The binder, a three-helix minibinder of 71 residues, covers a surface of mixed helices, strands and loops on an IrrE N-terminal-like domain-containing protein from Candidatus Woesebacteria. Its first helix runs across this surface, its second lies by the strands, and its third ends in a short tail beside the target's helices. All structures and effects reported here come from computed predictions of the interface, not from measurement.

Target sequence: MININFYPESDKEEYVSAAKEYSEIWKKDGIKIFNAIENFSGLKFKTKLINAVTFEGPSYSLPLRLRSSYPESHKKATLIHELCHRILVDNYFYIFDNKNLSEDIHKIIYLFLYDIWVDLLGKKIANESKDVEIGYGDTTYKNAWGWALSFDKEARKLKFKEMVEKYSNHPKAINKPKT

Starting binder sequence: SKERLYELIDKLKPVIDSILFRVFLKLYSSGKSNISSKEFIKIFMERLKKYAEKQKFSEEDKKILKSLMIR

Predicted starting complex, target first:
Amino acid sequence: MININFYPESDKEEYVSAAKEYSEIWKKDGIKIFNAIENFSGLKFKTKLINAVTFEGPSYSLPLRLRSSYPESHKKATLIHELCHRILVDNYFYIFDNKNLSEDIHKIIYLFLYDIWVDLLGKKIANESKDVEIGYGDTTYKNAWGWALSFDKEARKLKFKEMVEKYSNHPKAINKPKT
Amino acid sequence: SKERLYELIDKLKPVIDSILFRVFLKLYSSGKSNISSKEFIKIFMERLKKYAEKQKFSEEDKKILKSLMIR
């Protein structure tokens, strides 16, 4: 289980209020979120403690910075998204010969993130959260979402297992059977 | 280079989280209320760059660091 502490990036009322909201989301649903990410990915977290800040701007995974202006359901969605990046980092995902590393990593994320969002938030909020990300000015999110959702749920699971085999660089190959 | 990747990821995760928290604590303890998000991230990035300089990061090391900070 991960312990997350949420701090306002400044004393702005919206940042303080957002830090409290994210803290309540993690208190209420943190175990469900943690388990869903491990179960849908088949990977394990190594991180035990995260200090996060809330601010107004696009969310980040490392350091964990979380958008303050989202409604509560979308705050939960963005937190799940950023933790999906963290589980890949904990499992040493890196693409050495990439043309667009951000797009390629998001393609991998969206193979399992969408189904986590549907399971925890329902299809309506999952689609709204996807549309928020596509609405960013960066084509990375639009291209990655379009690619991931060209597969159905079962095909996404199989494609994600392929991505784990190809791009997880873990020293002891924790995602492979021993020979 | 895979050994360098493992070393950097394992080293940088706690370092990035520590720098974030120390920047937060410094600003909180100074009692100032109006720091902008641009100033916060500027201070954070300056400390991270100083760390990378002290560690004599190669260009490939910098690429790995950048890859960890993907939105």

Each variant is built on the reference, the best design so far, and compared with it. Swaps always refer to the binder.

## Variant 1: I16A

I16A, in helix 1, is predicted to be strongly deleterious. In the reference, I16 rests against L62 and P63, a nonpolar stretch of a target loop. With alanine, the binder can no longer be placed reliably on the target. The methyl side chain probably cannot fill the space over this loop. The starting design remains the reference.

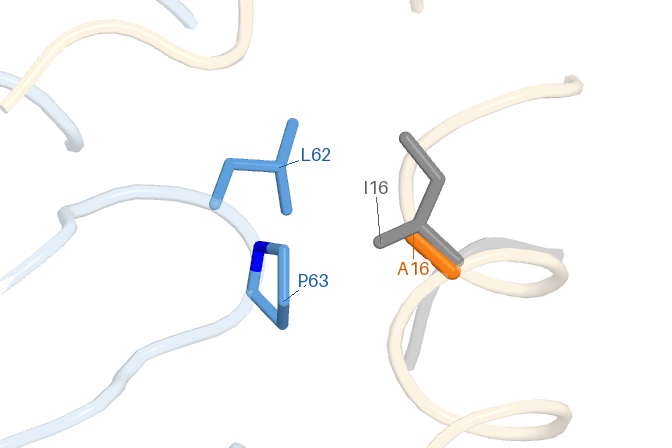
I16A beside target L62 and P63, with the old side chain in gray, the new one in orange and target residues in blue. Each close-up shows one of several predicted models, with close polar atoms joined by dashes; the description keeps to bonds found in a majority of the models.

## Variant 2: I64V

In helix 3, I64V is predicted to be neutral. Isoleucine lies against the ring of target Y94, and valine does the same with one carbon fewer. This contact appears to tolerate a slightly smaller hydrophobic group, but the swap offers no advantage and is not kept.

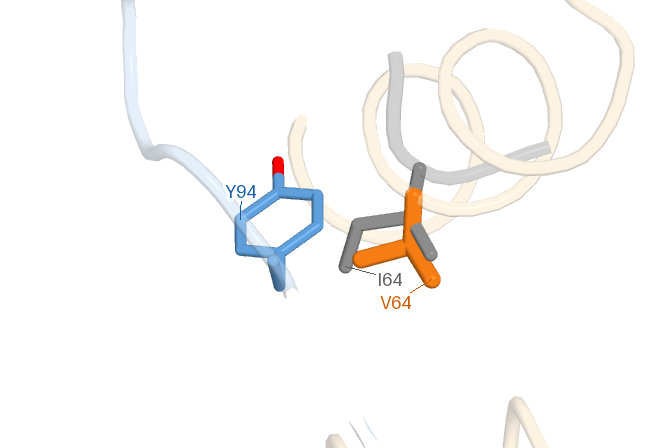
I64V next to target Y94.

## Variant 3: K13E/L20I/S37G

Together, K13E/L20I/S37G are predicted to be highly deleterious, and the binding mode becomes uncertain. In the reference, K13 of helix 1 lies over target V89 and forms a salt bridge with target D90. Farther along that helix, L20 covers target V53 and P63, while S37 of helix 2 hydrogen-bonds to target E9 and Y15.

Glutamate would put a negative charge near target D90, isoleucine moves the side-chain branch closer to the backbone, and glycine removes the hydroxyl. Any of these could contribute, and none is carried forward.

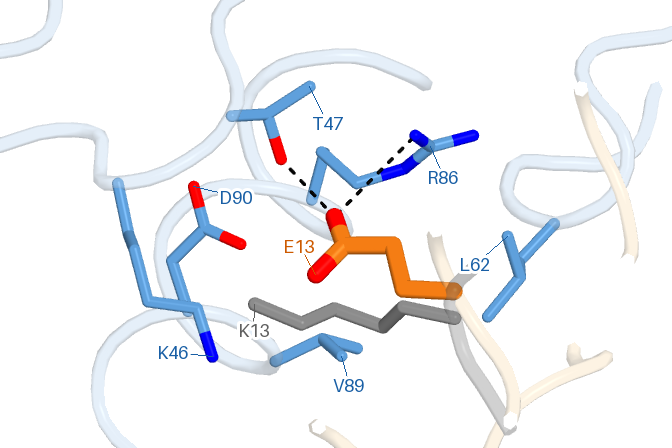
K13E with nearby target residues, including R86, V89 and D90.

## Variant 4: I9R/I16V/F44Y

The combination I9R/I16V/F44Y is predicted to be strongly deleterious. All three original side chains make nonpolar contacts. In helix 1, I9 meets target V89 and Y92, and I16 meets target L62 and P63. F44 reaches the same proline from helix 2.

The variant has no dependable modelled complex, so its contacts cannot be read. Adding a charge, shortening a side chain and adding a hydroxyl could each disturb this hydrophobic surface, but their effects are not separated here. The reference is unchanged.

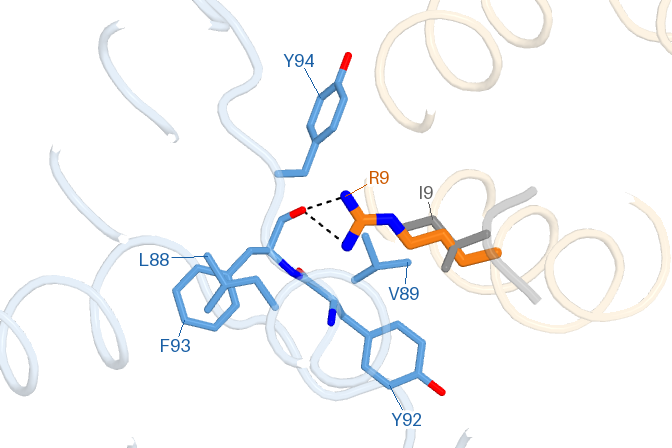
I9R among target L88, V89, Y92, F93 and Y94.

## Variant 5: R71Y

At the binder's C-terminus, R71Y is predicted to be deleterious by a wide margin. Arginine lies along target P58 and Y60 and has a backbone hydrogen bond with target H106. Tyrosine keeps these interactions, also touches target S59, and adds a backbone hydrogen bond with target Y141.

These contacts do not explain the decline. The site may prefer arginine's positive charge or flexibility to a rigid ring, and R71 stays.

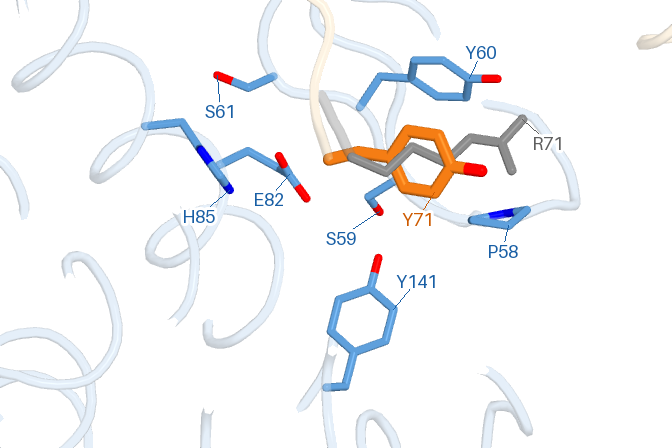
R71Y with surrounding target residues, including P58, S59, Y60 and Y141.

## Variant 6: F24V

F24V is predicted to be neutral. Phenylalanine at this helix 1 position contacts Y7 on a target strand, and the smaller valine still reaches it, suggesting that an aromatic ring is not required. Elsewhere, binder D17 exchanges its salt bridge with target R86 for hydrogen bonds and packing with target N51. With no net gain, the reference keeps F24.

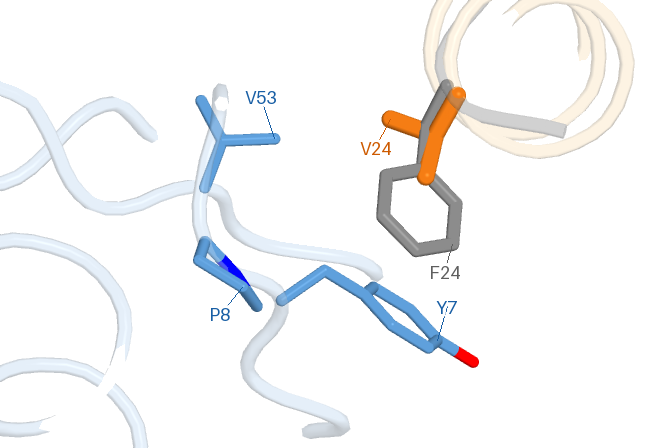
F24V near target Y7, P8 and V53.

## Variant 7: L20I/F44Q/M69K

When combined, L20I/F44Q/M69K are predicted to be severely deleterious, leaving the binder without a well-defined position. In the reference, L20 and F44 both lie against target P63, with L20 also covering target V53. M69, in helix 3, only grazes target Y60, L62 and P63.

The swaps thus reshape one side chain near the proline and make two others polar or charged. Loss of hydrophobic cover is a plausible cause, although this variant cannot assign it to one swap. All three are dropped.

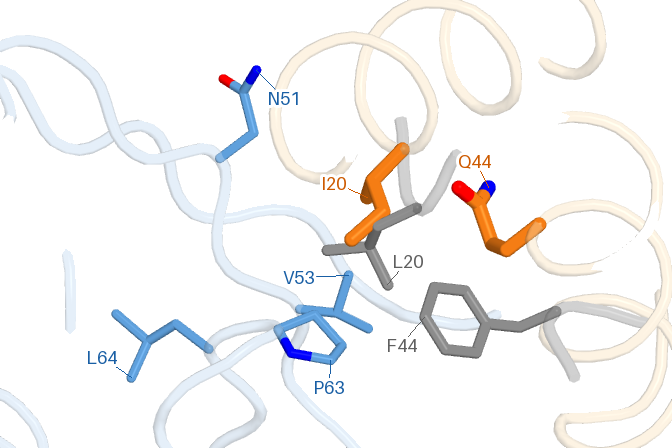
L20I and F44Q around target N51, V53, P63 and L64.

## Variant 8: K63W

The helix 3 swap K63W is predicted to be neutral overall. Lysine makes only marginal contact with target Y94, whereas tryptophan settles against target F96. Binder D17 again trades target R86 for hydrogen bonds with target N51. Binder Y6 loses contact with target H170, and binder S33 no longer packs against target D11. These losses may offset the new aromatic contact, and the swap is not adopted.

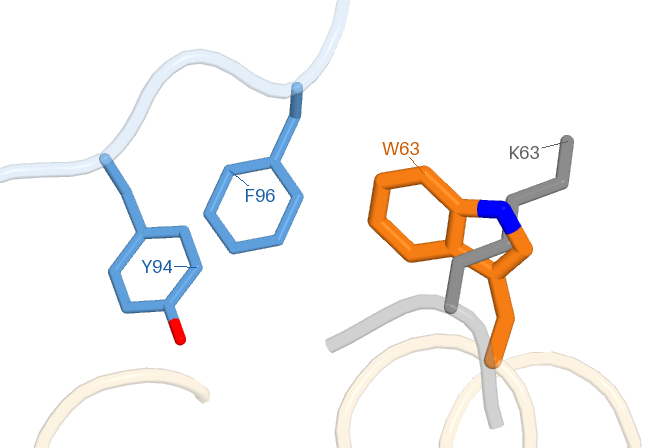
K63W beside target Y94 and F96.

## Variant 9: M69K

On its own, M69K is predicted to be strongly deleterious, with no reliable placement of the binder. Methionine's light contact with target Y60, L62 and P63 hardly accounts for so large an effect. Lysine may bring a charge too close to the nonpolar loop, or disrupt the binder's own packing.

This swap could by itself account for the result of variant 7, which therefore says little about L20I or F44Q. M69 is retained.

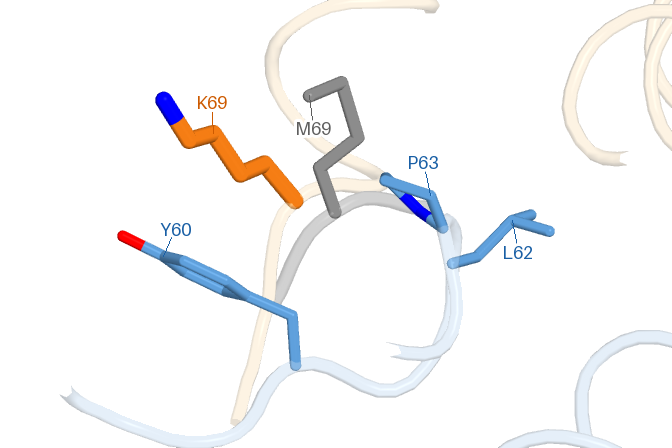
M69K near target Y60, L62 and P63.

## Variant 10: I16V

Tested alone, I16V is predicted to be highly deleterious. Valine touches target L62 and P63 just as isoleucine does, so the identity of the partners gives no explanation. Taken with I16A, the result suggests that the site needs the full volume of isoleucine. The same one-carbon loss is neutral at binder position 64.

I16V may also be enough to explain variant 4, leaving I9R and F44Y unresolved. The reference keeps I16.

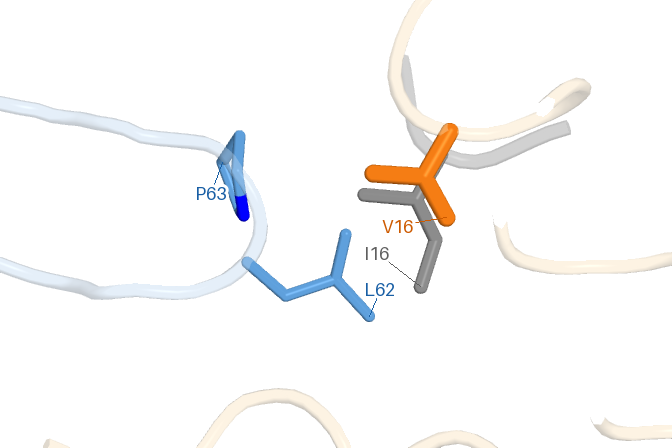
I16V against target L62 and P63.

## Variant 11: D10T/K13M/F24L

The helix 1 swaps D10T/K13M/F24L are jointly predicted to be strongly deleterious. D10 forms a salt bridge with target K46 and both hydrogen-bonds to and rests against target Y92, whereas threonine merely brushes that tyrosine. Methionine at position 13 keeps target V89 and gains target L62, but gives up the salt bridge to target D90. Leucine at position 24 adds target V53 to the contact with target Y7.

Binder D17 and L20 gain contacts with target N51, and binder Y28 bonds to the backbone of target P8, while binder Y6 loses target N169 and H170. The lost charge pairs may outweigh the added packing, although no swap is isolated. The set is discarded.

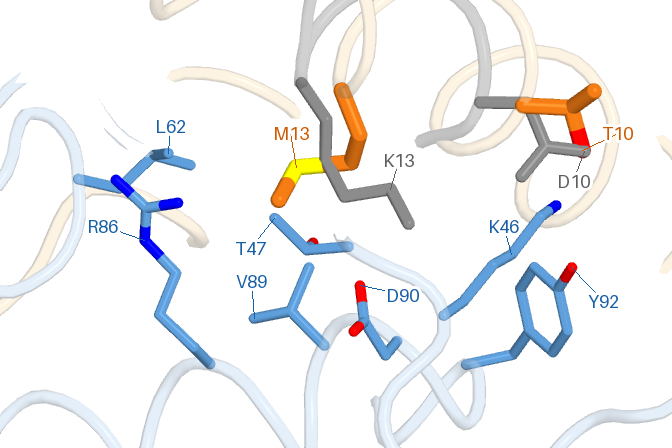
K13M and D10T with target residues including K46, L62, V89, D90 and Y92.

## Variant 12: F40N/K63I/I70S

As a group, F40N/K63I/I70S are predicted to be deleterious to a large degree. In helix 2, asparagine preserves the contact of F40 with target E9 and adds a hydrogen bond to it. Isoleucine at position 63 stays as peripheral to target Y94 as lysine. In the tail, I70 lies against target L101 and S102, and serine replaces this packing with a backbone hydrogen bond to target S61.

Binder F24 gains contact with target E9, and binder S33 with target S10. The new interactions probably fail to compensate for removing two large hydrophobic side chains, though the share of each swap is unknown. None is kept.

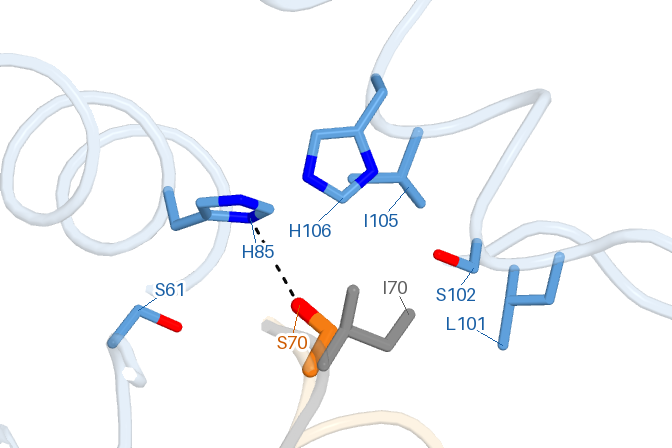
I70S with nearby target residues, including S61, L101, S102 and I105.

## Variant 13: L20H

L20H, in helix 1, is predicted to be beneficial. Histidine retains leucine's contacts with target V53 and P63, and also lies against target R65 and hydrogen-bonds to it. Elsewhere, binder S37 loses its hydrogen bond to target Y15.

The imidazole ring seems suited to this boundary between nonpolar and charged surface, offering a flat face for packing and a nitrogen that can accept a hydrogen bond. This variant becomes the reference.

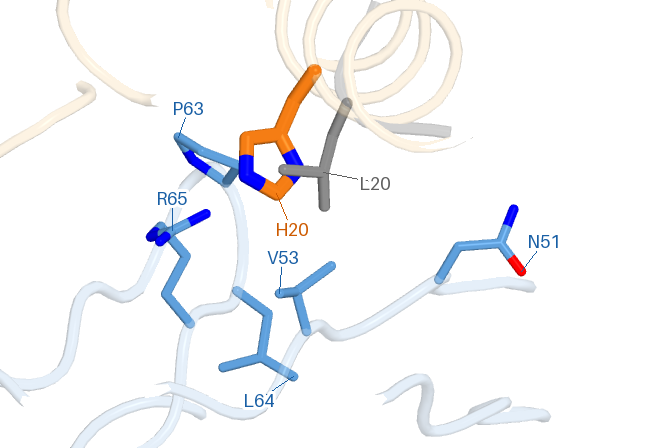
L20H among target N51, V53, P63, L64 and R65.

## Variant 14: Y6N/F24W/S37T

Relative to the L20H reference, Y6N/F24W/S37T is predicted to be beneficial. Early in helix 1, asparagine gives up the packing of Y6 against target N169, H170 and P171. It keeps the contact with target Y92 and the hydrogen bond to the backbone of target N169, and adds a bond to that residue's side chain.

Tryptophan at position 24 covers target Y7 and V53, as phenylalanine does in this reference, and its indole can donate the new hydrogen bond to the backbone of target P8. T37, like S37, bonds to target E9 and touches target F55. Binder K2 gains target N169 and binder Y28 gains target S10, while binder L5 and S67 lose target N169 and Y94, respectively.

The added hydrogen bonds may underlie the gain, but no single swap can be credited. All three enter the reference.

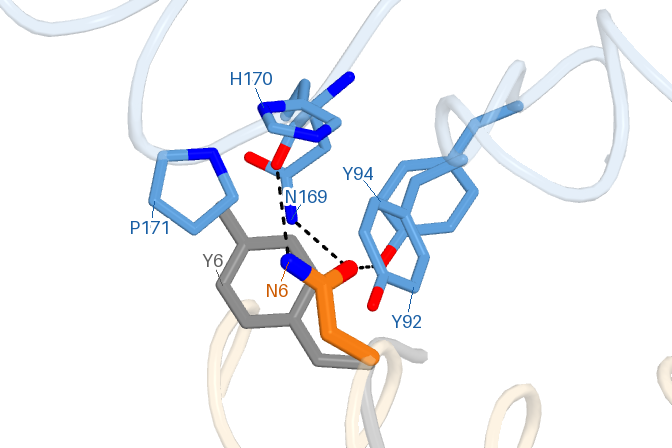
Y6N near target Y92, Y94, N169, H170 and P171.

## Variant 15: I41M

In helix 2, I41M is predicted to be neutral. Both isoleucine and methionine lie against target R65, which appears to accept either a branched or an unbranched hydrophobic neighbor. Binder Y28 loses its contact with target S10 and its hydrogen bond to target D11, with little net effect. The reference keeps I41.

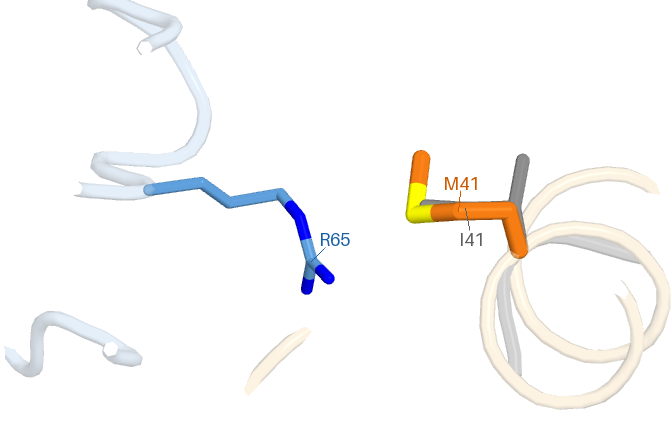
I41M beside target R65.

## Resulting design and target preferences

The best design is variant 14, which carries Y6N/L20H/F24W/S37T. Its interface is modelled with confidence and is predicted to be much better than that of the starting design.

Final binder sequence: SKERLNELIDKLKPVIDSIHFRVWLKLYSSGKSNISTKEFIKIFMERLKKYAEKQKFSEEDKKILKSLMIR

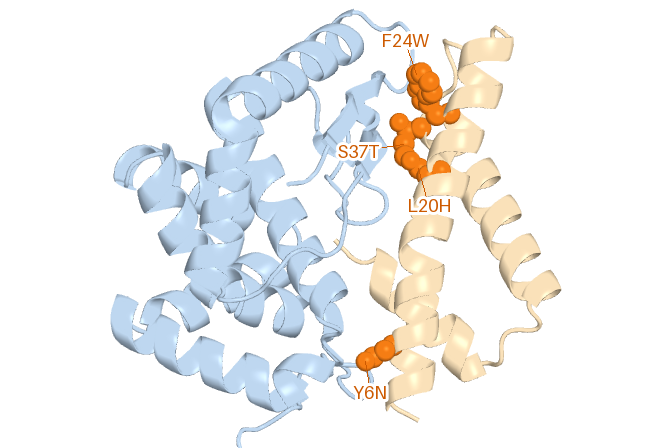
The final complex, with the target in pale blue, the binder in pale orange and side chains that differ from the start as orange spheres.

The predictions favor close hydrophobic cover of the target loop bearing L62 and P63. Binder position 16 needs isoleucine rather than valine or alanine, and position 69 needs methionine rather than lysine. At position 20, histidine is favored because, by inference, it combines packing with a hydrogen bond to target R65. At the terminus, arginine is preferred to tyrosine.

Combined swaps give weaker support for N6 toward target N169, W24 toward target Y7 and P8, and T37 toward target E9. They likewise suggest keeping binder D10 and K13 paired with target K46 and D90, and keeping large hydrophobic side chains at binder positions 9, 40, 44 and 70. Binder positions 41, 63 and 64 tolerate the single swaps tried, as position 24 does valine.

The changes to avoid, on these predictions, are those that shrink side chains or add charge near the nonpolar loop, and probably those that trade salt bridges or hydrophobic packing away. New hydrogen bonds accompany the predicted gains when the central packing is preserved, but extra contacts alone do not ensure a better design.